# A minibinder for a KaiC-like domain-containing protein

The target is a KaiC-like domain-containing protein from a Deltaproteobacteria bacterium.

Target sequence: MNLSEITEKSPMRVLEKSINMGMGPGSLGVIMARAGVGKTACLVHIAIDRILLGKQVAHVSIDESSDRVRAWYQETARNLANYYGVSESQGGQEGPGIAGTLKSLVKSNIEGNSVILNYTKSTFSIERLKQSLKTLEEQLNFKPSMLVIDDVDFEAVDRSFFEEAKQLAEDASLEIWFSARCFHEPKRMNERGIPYPCDEIDDLFDVIVMLKPNPPIITLQVLKGNGYSEGGIHLDPKTMLLKK

Starting binder: SLEELIKFAEDKLDETSADAAKVKDEIDFQNPDFKKLKEIRIFLEFYKKILEYFSKKLIKLIQ

Computed backbone of the complex, before any changes:
């Protein structure tokens, strides 16, 4: 058993193959949801998916400790390893050793292929991010193909911020994912079905998804992107893994 | 035994992963020193390949 064979069955790989989200070099994506629904867990799942495919990821942290970001990756990796262990064993469980092996492999790939870039609201800018990326490449030979930028306040930044991010994605061949906080009742929605706060900047994103709580599940809906998602995709609220 | 080699590789990966996390927390990007992290990433790749090889071999023997 090797890691590439396991990653083909990851929930995020299955999701991408099913809906063809269209993310790649030069792309911006955003996960929209109300607070506490699972935006960060979903971003971390995407990041781990790319890491397990052999890619390198930088996780941008704004006013957040590295310990808390690492805790998200550790929790998600644990859930993923357990999911594979249960899904791979149809005649019962092979025992904790199989889940333990997967856990160790996933954890080692995360630590070898991810870096957390720490900023404060006052120090963060696309320009400073460019400098950090240059340092990683030149001095560590670490070249991310994906960035996660979680918890940007979409009400506090203007369109030019996302234009700069799009330019960075294109110039550095990056896939950049954001999270966006939505509200229970959106102020407005554009004619393409994109709610506030992405309704006036949706042209800058290649993929827009919404997480909707529909107890006992969370429904992932593709609002913009390449693919077919009739009825949405069902996720377990505790793990953010595919649920049937 | 094969199971003992798998356990050894798991333990080394877990230890090396913890060391990598600790070293990454210590990096100051205004004056970075990546020497420790470069070395640790080599060990991560080495033990990862060992674990993948022996776990794949064990699965074939069971079948």
């Amino acid at each position: 058993m090797n890691l590439s064979e396991i990653t083909e069955k990851s929930p995020m790989r299955v999701l991408e193959k099913s809906i063809n989200m269209g993310m790649g070099p030069g792309s911006l994506g955003v996960i929209m949801a109300r607070a506490g629904v699972g935006k960060t867990a979903c971003l971390v799942h995407i990041a781990i998916d790319r890491i397990l495919l052999g890619k390198q990821v930088a996780h941008v942290s704004i006013d957040e400790s590295s310990d808390r970001v690492r805790a998200w990756y550790q929790e998600t990796a644990r859930n993923l390893a357990n999911y594979y262990g249960v899904s791979e064993s149809q005649g019962g469980q092979e025992g904790p050793g199989i889940a333990g092996t997967l856990k160790s492999l996933v954890k080692s790939n995360i630590e070898g292929n991810s870096v957390i870039l720490n900023y404060t609201k006052s120090t963060f800018s696309i320009e400073r991010l460019k400098q950090s990326l240059k340092t990683l490449e030149e001095q560590l030979n670490f070249k991310p193909s994906m960035l996660v930028i979680d918890d940007v306040d979409f009400e506090a930044v203007d369109r030019s911020f996302f234009e700069e991010a799009k330019q960075l994605a294109e110039d550095a061949s990056l896939e950049i994912w954001f999270s966006a906080r939505c509200f229970h009742e959106p102020k407005r929605m554009n004619e393409r079905g994109i709610p506030y706060p992405c309704d006036e900047i949706d042209d800058l994103f290649d993929v827009i998804v919404m997480l909707k709580p529909n107890p006992p599940i969370i429904t992932l809906q593709v609002l913009k992107g390449n693919g077919y998602s009739e009825g949405g995709i069902h996720l377990d609220p505790k793990t953010m893994l595919l649920k049937k | 035994s094969l199971e003992e080699l798998i356990k050894f590789a798991e333990d080394k990966l877990d230890e090396t992963s913890a060391d990598a996390a600790k070293v990454k927390d210590e990096i100051d990007f205004q004056n970075p020193d990546f020497k420790k992290l470069k070395e640790i990433r080599i060990f991560l790749e080495f033990y990862k390949k060992i674990l993948e090889y022996f776990s794949k071999k064990l699965i074939k023997l069971i079948q």

Every structure and binding outcome here is a computational prediction, not a measurement.

## The binder's loop and flanking helices

Mutating binder phenylalanine 29 to arginine is likely a major setback. This loop residue rests against the target's Leu117 and Leu136, and the mutant has no reliable pose. A charged side chain probably suits that hydrophobic patch poorly.

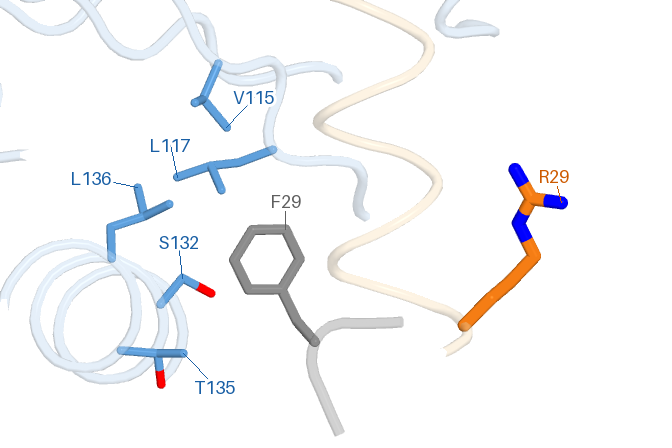
Phenylalanine 29 (gray) to arginine (orange), overlaid on the earlier pose near target Leu117 and Leu136 (blue). The close-ups each come from a single predicted structure, whose polar contacts are dashed; the text counts only contacts that most of the models share.

In silico, leucine 37 to glutamate with lysine 48 to arginine looks like a severe downgrade. In the second helix, Leu37 touches the target's Leu140 and Lys48 hydrogen-bonds to its Asn109. The mutant cannot be placed with confidence. Charge against a leucine seems the harsher change, but neither mutation is isolated.

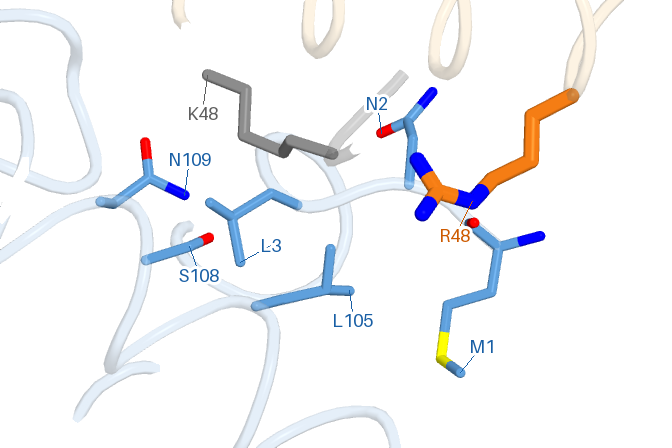
Lysine 48 to arginine, overlaid on the earlier pose near target Leu105 and Asn109.

The mutant combining glutamate 10 to glutamine and glutamine 30 to aspartate behaves as an improved binder in the model. In the first helix, Gln10 keeps a hydrogen bond to the target's Thr101 but loses glutamate's other contacts. Loop position 30, previously without a steady partner, gains a salt bridge to target Arg128. The credit cannot yet be divided, and both mutations carry forward into the best design so far.

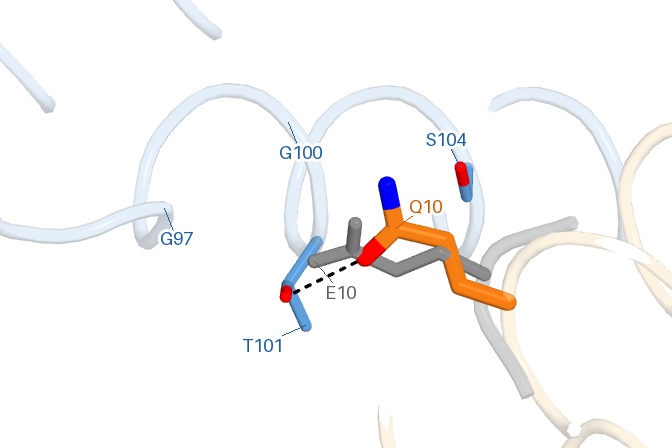
Glutamate 10 to glutamine, beside target Thr101 and Ser104.

The arginine 41 to glycine mutant is predicted to bind far less avidly than the best design so far. Arg41 reaches from the second helix to hydrogen-bond with the target backbone at Gly112 and Leu140. Glycine makes no lasting contact and may also loosen the helix.

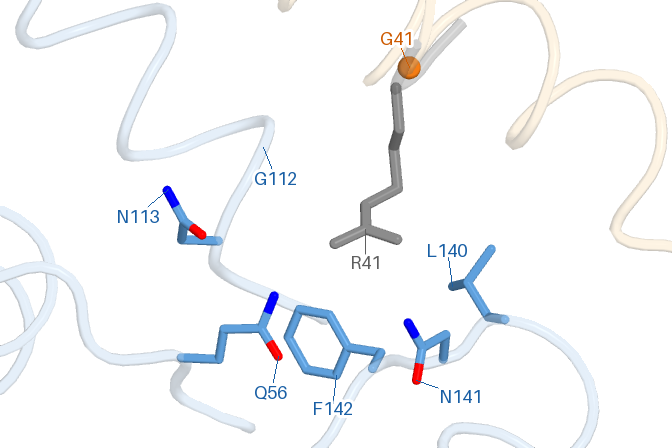
Arginine 41 to glycine, near target Gly112 and Leu140.

## The helix faces along target Thr101 to Glu111

Glutamine 10 to tyrosine with leucine 44 to proline is likely a large step back. Gln10 bonds to the target's Thr101, while Leu44 lies against its Ser108 and Glu111. No dependable pose emerges. Proline could break the second helix, though the bulky tyrosine may contribute too.

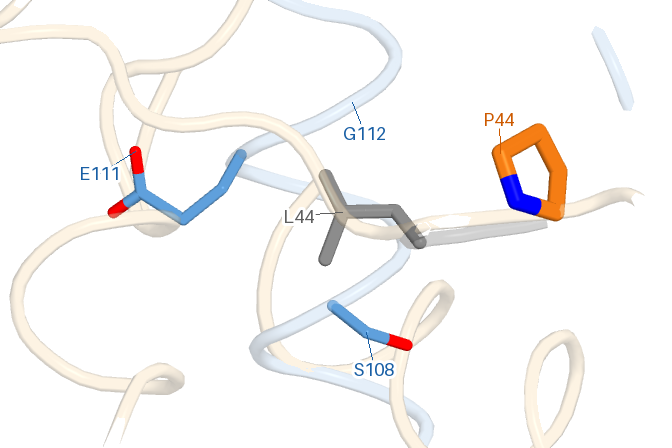
Leucine 44 to proline, overlaid on the earlier pose near target Ser108 and Glu111.

Checked computationally, glutamate 52 to leucine looks like a wash and is not kept. Both side chains lean from the second helix onto the target's Leu105, so extra hydrophobicity apparently adds little.

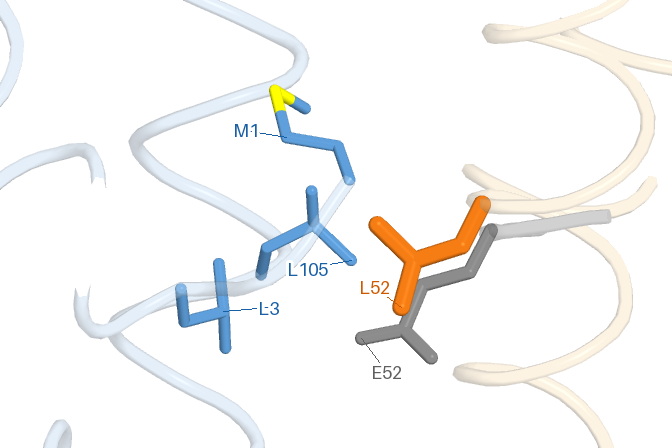
Glutamate 52 to leucine, near target Leu3 and Leu105.

The mutant with aspartate 14 to leucine and alanine 21 to histidine is modelled as a weaker binder. In the first helix, Leu14 gives up a hydrogen bond to the target's Ser104 and only grazes its Ser108. His21 keeps alanine's packing against target Arg70 and adds hydrogen bonds to Arg70 and Glu111. The pose moves, however, and binder Pro32 and Phe34 leave target Thr135. Either mutation could be responsible.

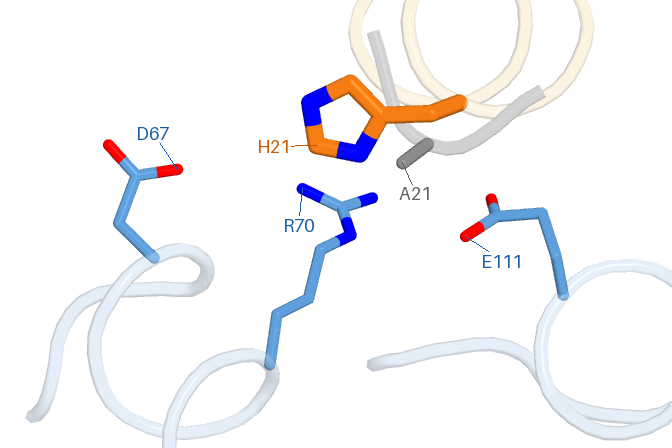
Alanine 21 to histidine, beside target Arg70 and Glu111.

Returning glutamine 10 to glutamate is expected to leave binding about level with the best design so far, so Gln10 stays. Glutamate restores packing and a backbone hydrogen bond at the target's Thr101. This points to Asp30 as the source of the earlier gain, yet its salt bridge disappears here at no evident cost, so the contacts leave that gain unexplained.

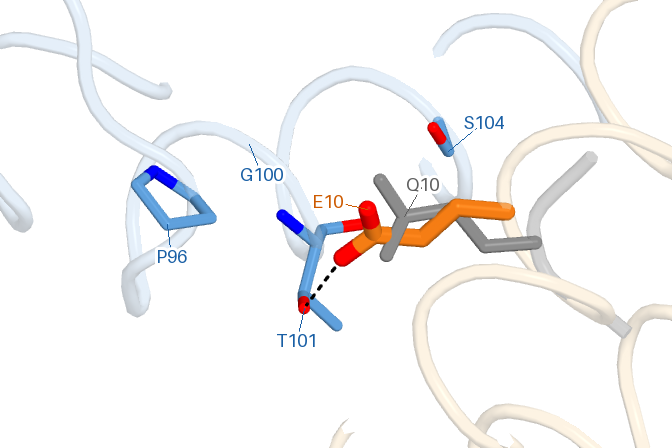
Glutamine 10 to glutamate, beside target Thr101 and Ser104.

Lysine 24 to aspartate with leucine 51 to glutamine is likely a serious setback. From the first helix, Lys24 forms a salt bridge with the target's Glu111 and hydrogen-bonds to the backbone of Glu111 and Ser114. From the second, Leu51 covers target Thr101 and Leu105. The mutant finds no convincing pose. Aspartate could repel Glu111 and glutamine could weaken the nonpolar packing, but their effects cannot be separated.

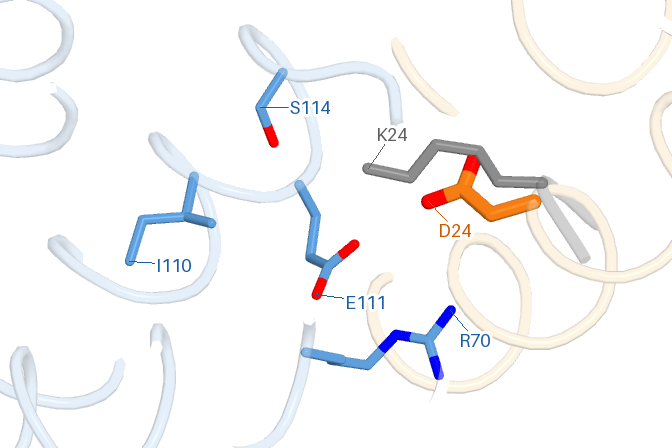
Lysine 24 to aspartate, overlaid on the earlier pose near target Glu111 and Ser114.

In silico, glutamine 10 to lysine with leucine 44 to glycine looks like a steep downgrade. Lys10 trades the hydrogen bond to target Thr101 for a salt bridge to Glu94 and contact with Gly100. Gly44 loses leucine's packing, and binder Arg41 switches from target Gly112 to Glu111. Glycine, like proline, may destabilize the helix, though the lysine could share the blame.

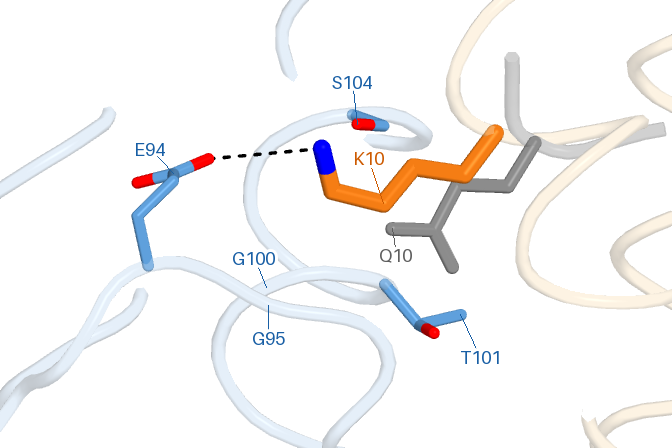
Glutamine 10 to lysine, near target Glu94, Gly100 and Thr101.

## The loop and the first helix

The mutant pairing glutamine 10 to glutamate with phenylalanine 29 to valine is modelled as equivalent to the best design so far, and is not kept. Glu10 again adds contacts around the target's Thr101. As the pose adjusts, Val29 leaves target Leu117, keeps Leu136 and picks up Ser132 and Thr135. Given the arginine result, position 29 seems to need nonpolar character more than an aromatic ring.

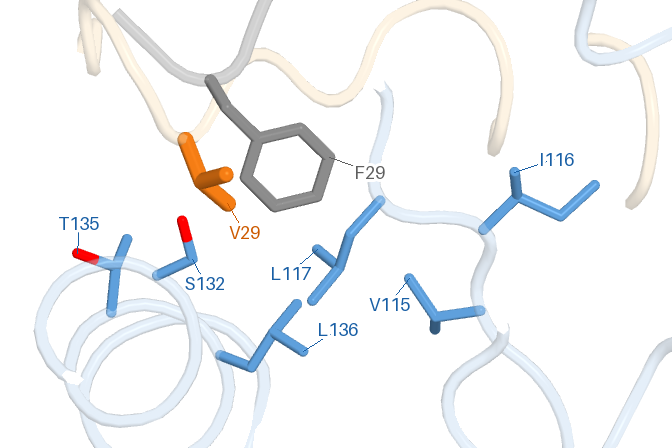
Phenylalanine 29 to valine, near target Leu117, Thr135 and Leu136.

The mutant with serine 17 to tryptophan and alanine 21 to serine is expected to bind much less avidly. Ser17 touches the target's Lys107, whereas Trp17 lies on Glu111. Ser21 exchanges packing on target Arg70 for hydrogen bonds to Arg70 and Glu111. The binder shifts: its Leu13 loses target Ser104, Leu105 and Ser108, and its Lys24 and Asp25 approach like charges. Tryptophan's bulk may force this move, but it is not tested alone.

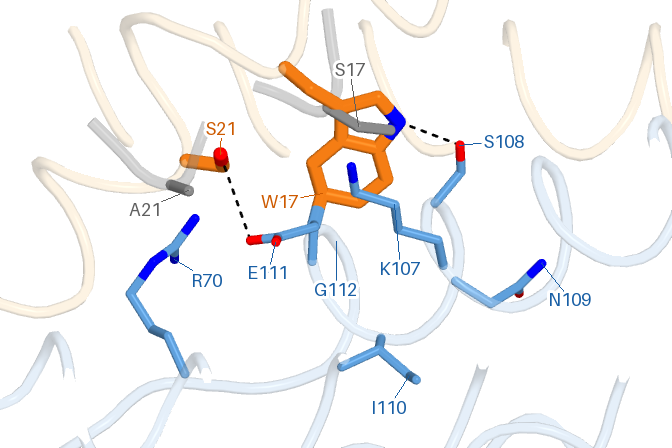
Serine 17 to tryptophan and alanine 21 to serine, near target Arg70, Lys107 and Glu111.

Serine 17 to arginine with glutamate 52 to leucine is likely a major setback. The old residues meet the target's Lys107 and Leu105, respectively, and the mutant has no trustworthy pose. Leu52 alone is neutral, which implicates Arg17. As with tryptophan, size may be the problem, here perhaps compounded by repulsion from Lys107.

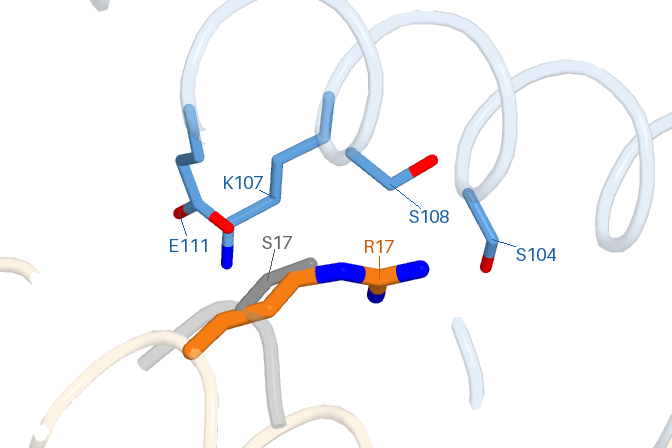
Serine 17 to arginine, overlaid on the earlier pose near target Lys107 and Glu111.

## The second helix and the approaches to the loop

Checked in silico, glutamate 52 to lysine looks like a wash and is set aside. Lysine keeps the contact with the target's Leu105. Acidic, basic and nonpolar residues all fare alike, suggesting that only the carbon portion of this side chain is involved.

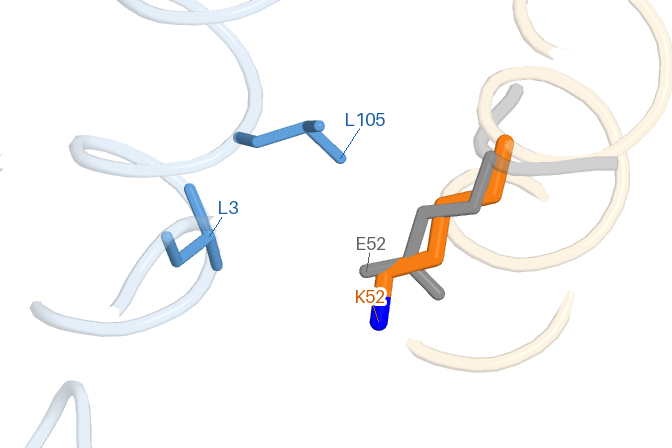
Glutamate 52 to lysine, near target Leu3 and Leu105.

The mutant with leucine 44 to proline and glutamate 52 to leucine behaves as a badly compromised binder in the model. Leu44's packing on target Ser108 and Glu111 and Glu52's on Leu105 give way to an uncertain pose. Since Leu52 is tolerated alone, proline is the probable cause, presumably by disrupting the helix.

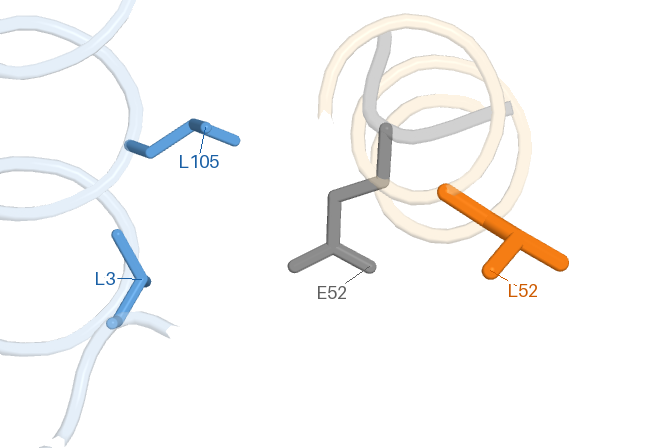
Glutamate 52 to leucine, overlaid on the earlier pose near target Leu3 and Leu105.

The phenylalanine 34 to isoleucine mutant is predicted to bind more avidly, and becomes the best design so far. At the start of the second helix, Phe34 spans the target's Thr135, Leu136, Gln139 and Leu140, whereas Ile34 touches only Gln139. The binder repositions, its Lys38 letting go of target Gln139 and Leu140 while its Ile27 reaches Leu140 and its Ser17 meets Glu111. The smaller side chain may allow a better overall fit, since its own contacts do not explain the gain.

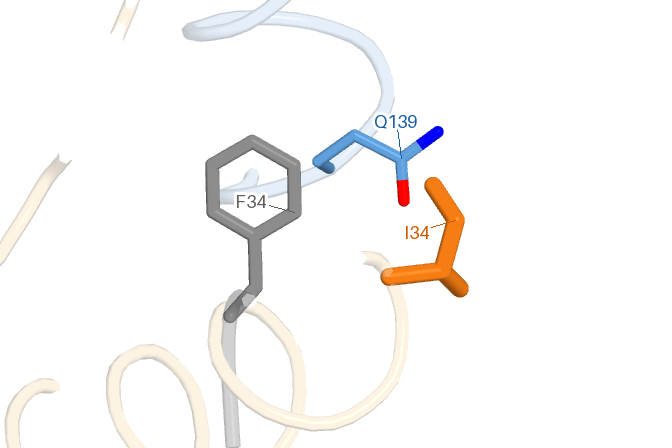
Phenylalanine 34 to isoleucine beside target Gln139, with the old binder overlaid on the new pose.

Aspartate 25 to phenylalanine is likely a large step back. Late in the first helix, Asp25 forms a salt bridge with the target's Arg70, despite lying near its Asp67. The mutant cannot be positioned reliably, plausibly because a bulky ring replaces a charge partner on a polar surface.

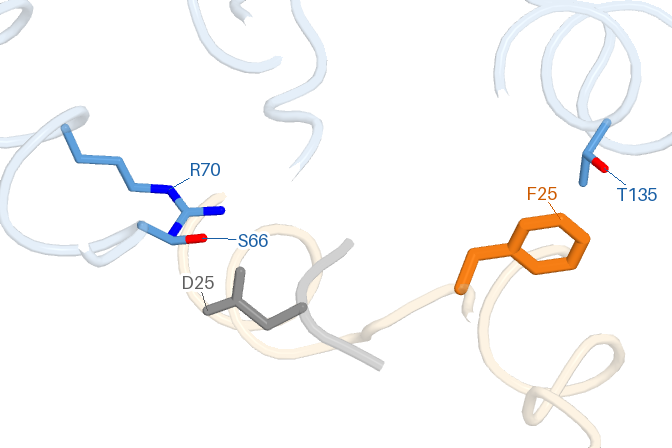
Aspartate 25 to phenylalanine, overlaid on the earlier pose near target Ser66 and Arg70.

## What this target wants

The best design overall carries glutamate 10 to glutamine, glutamine 30 to aspartate and phenylalanine 34 to isoleucine. It is predicted to bind far better than the starting design, with a confidently modelled interface.

Final binder: SLEELIKFAQDKLDETSADAAKVKDEIDFDNPDIKKLKEIRIFLEFYKKILEYFSKKLIKLIQ

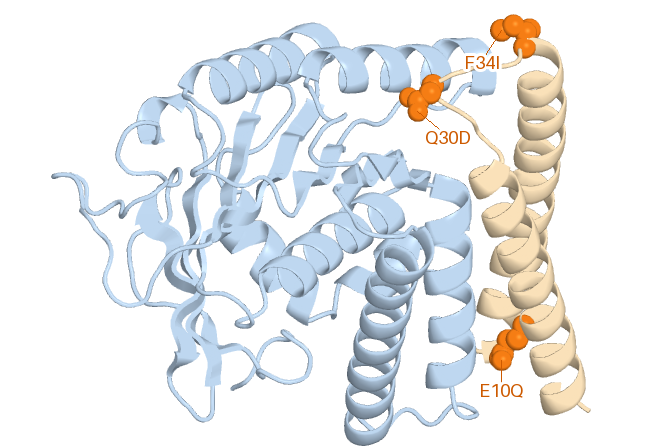
The final complex, with the target pale blue, the binder pale orange and the mutated side chains as orange spheres.

The predictions favor nonpolar cover for the target's Leu117, Leu136 and Leu140. Binder Phe29 meets the first two, with valine an acceptable substitute, while Ile27, Leu37 and Ile40 gather around Leu140. At neighbouring position 34, isoleucine is preferred to phenylalanine. Arg41 is worth keeping, although in the final pose it rests against Leu140 without its earlier hydrogen bonds.

On the polar side, the models favor binder Asp25 opposite target Arg70 and, less conclusively, Lys24 opposite Glu111. Glutamine or glutamate at binder position 10 serves target Thr101, and binder Asp14 bonds to Ser104. Asp30 probably helps, though it has no steady final contact. Binder Tyr47, Lys48, Leu51, Leu58, Ile59 and Ile62 extend the final interface along target Thr101 to Asn113, but none is tested alone.

The predictions argue against arginine at binder position 29, an aromatic ring at 25, glycine at 41 and proline at 44. Large residues at 17 and glycine at 44 also look risky, although they appear only in double mutants. Position 52 accepts varied chemistry with little predicted effect.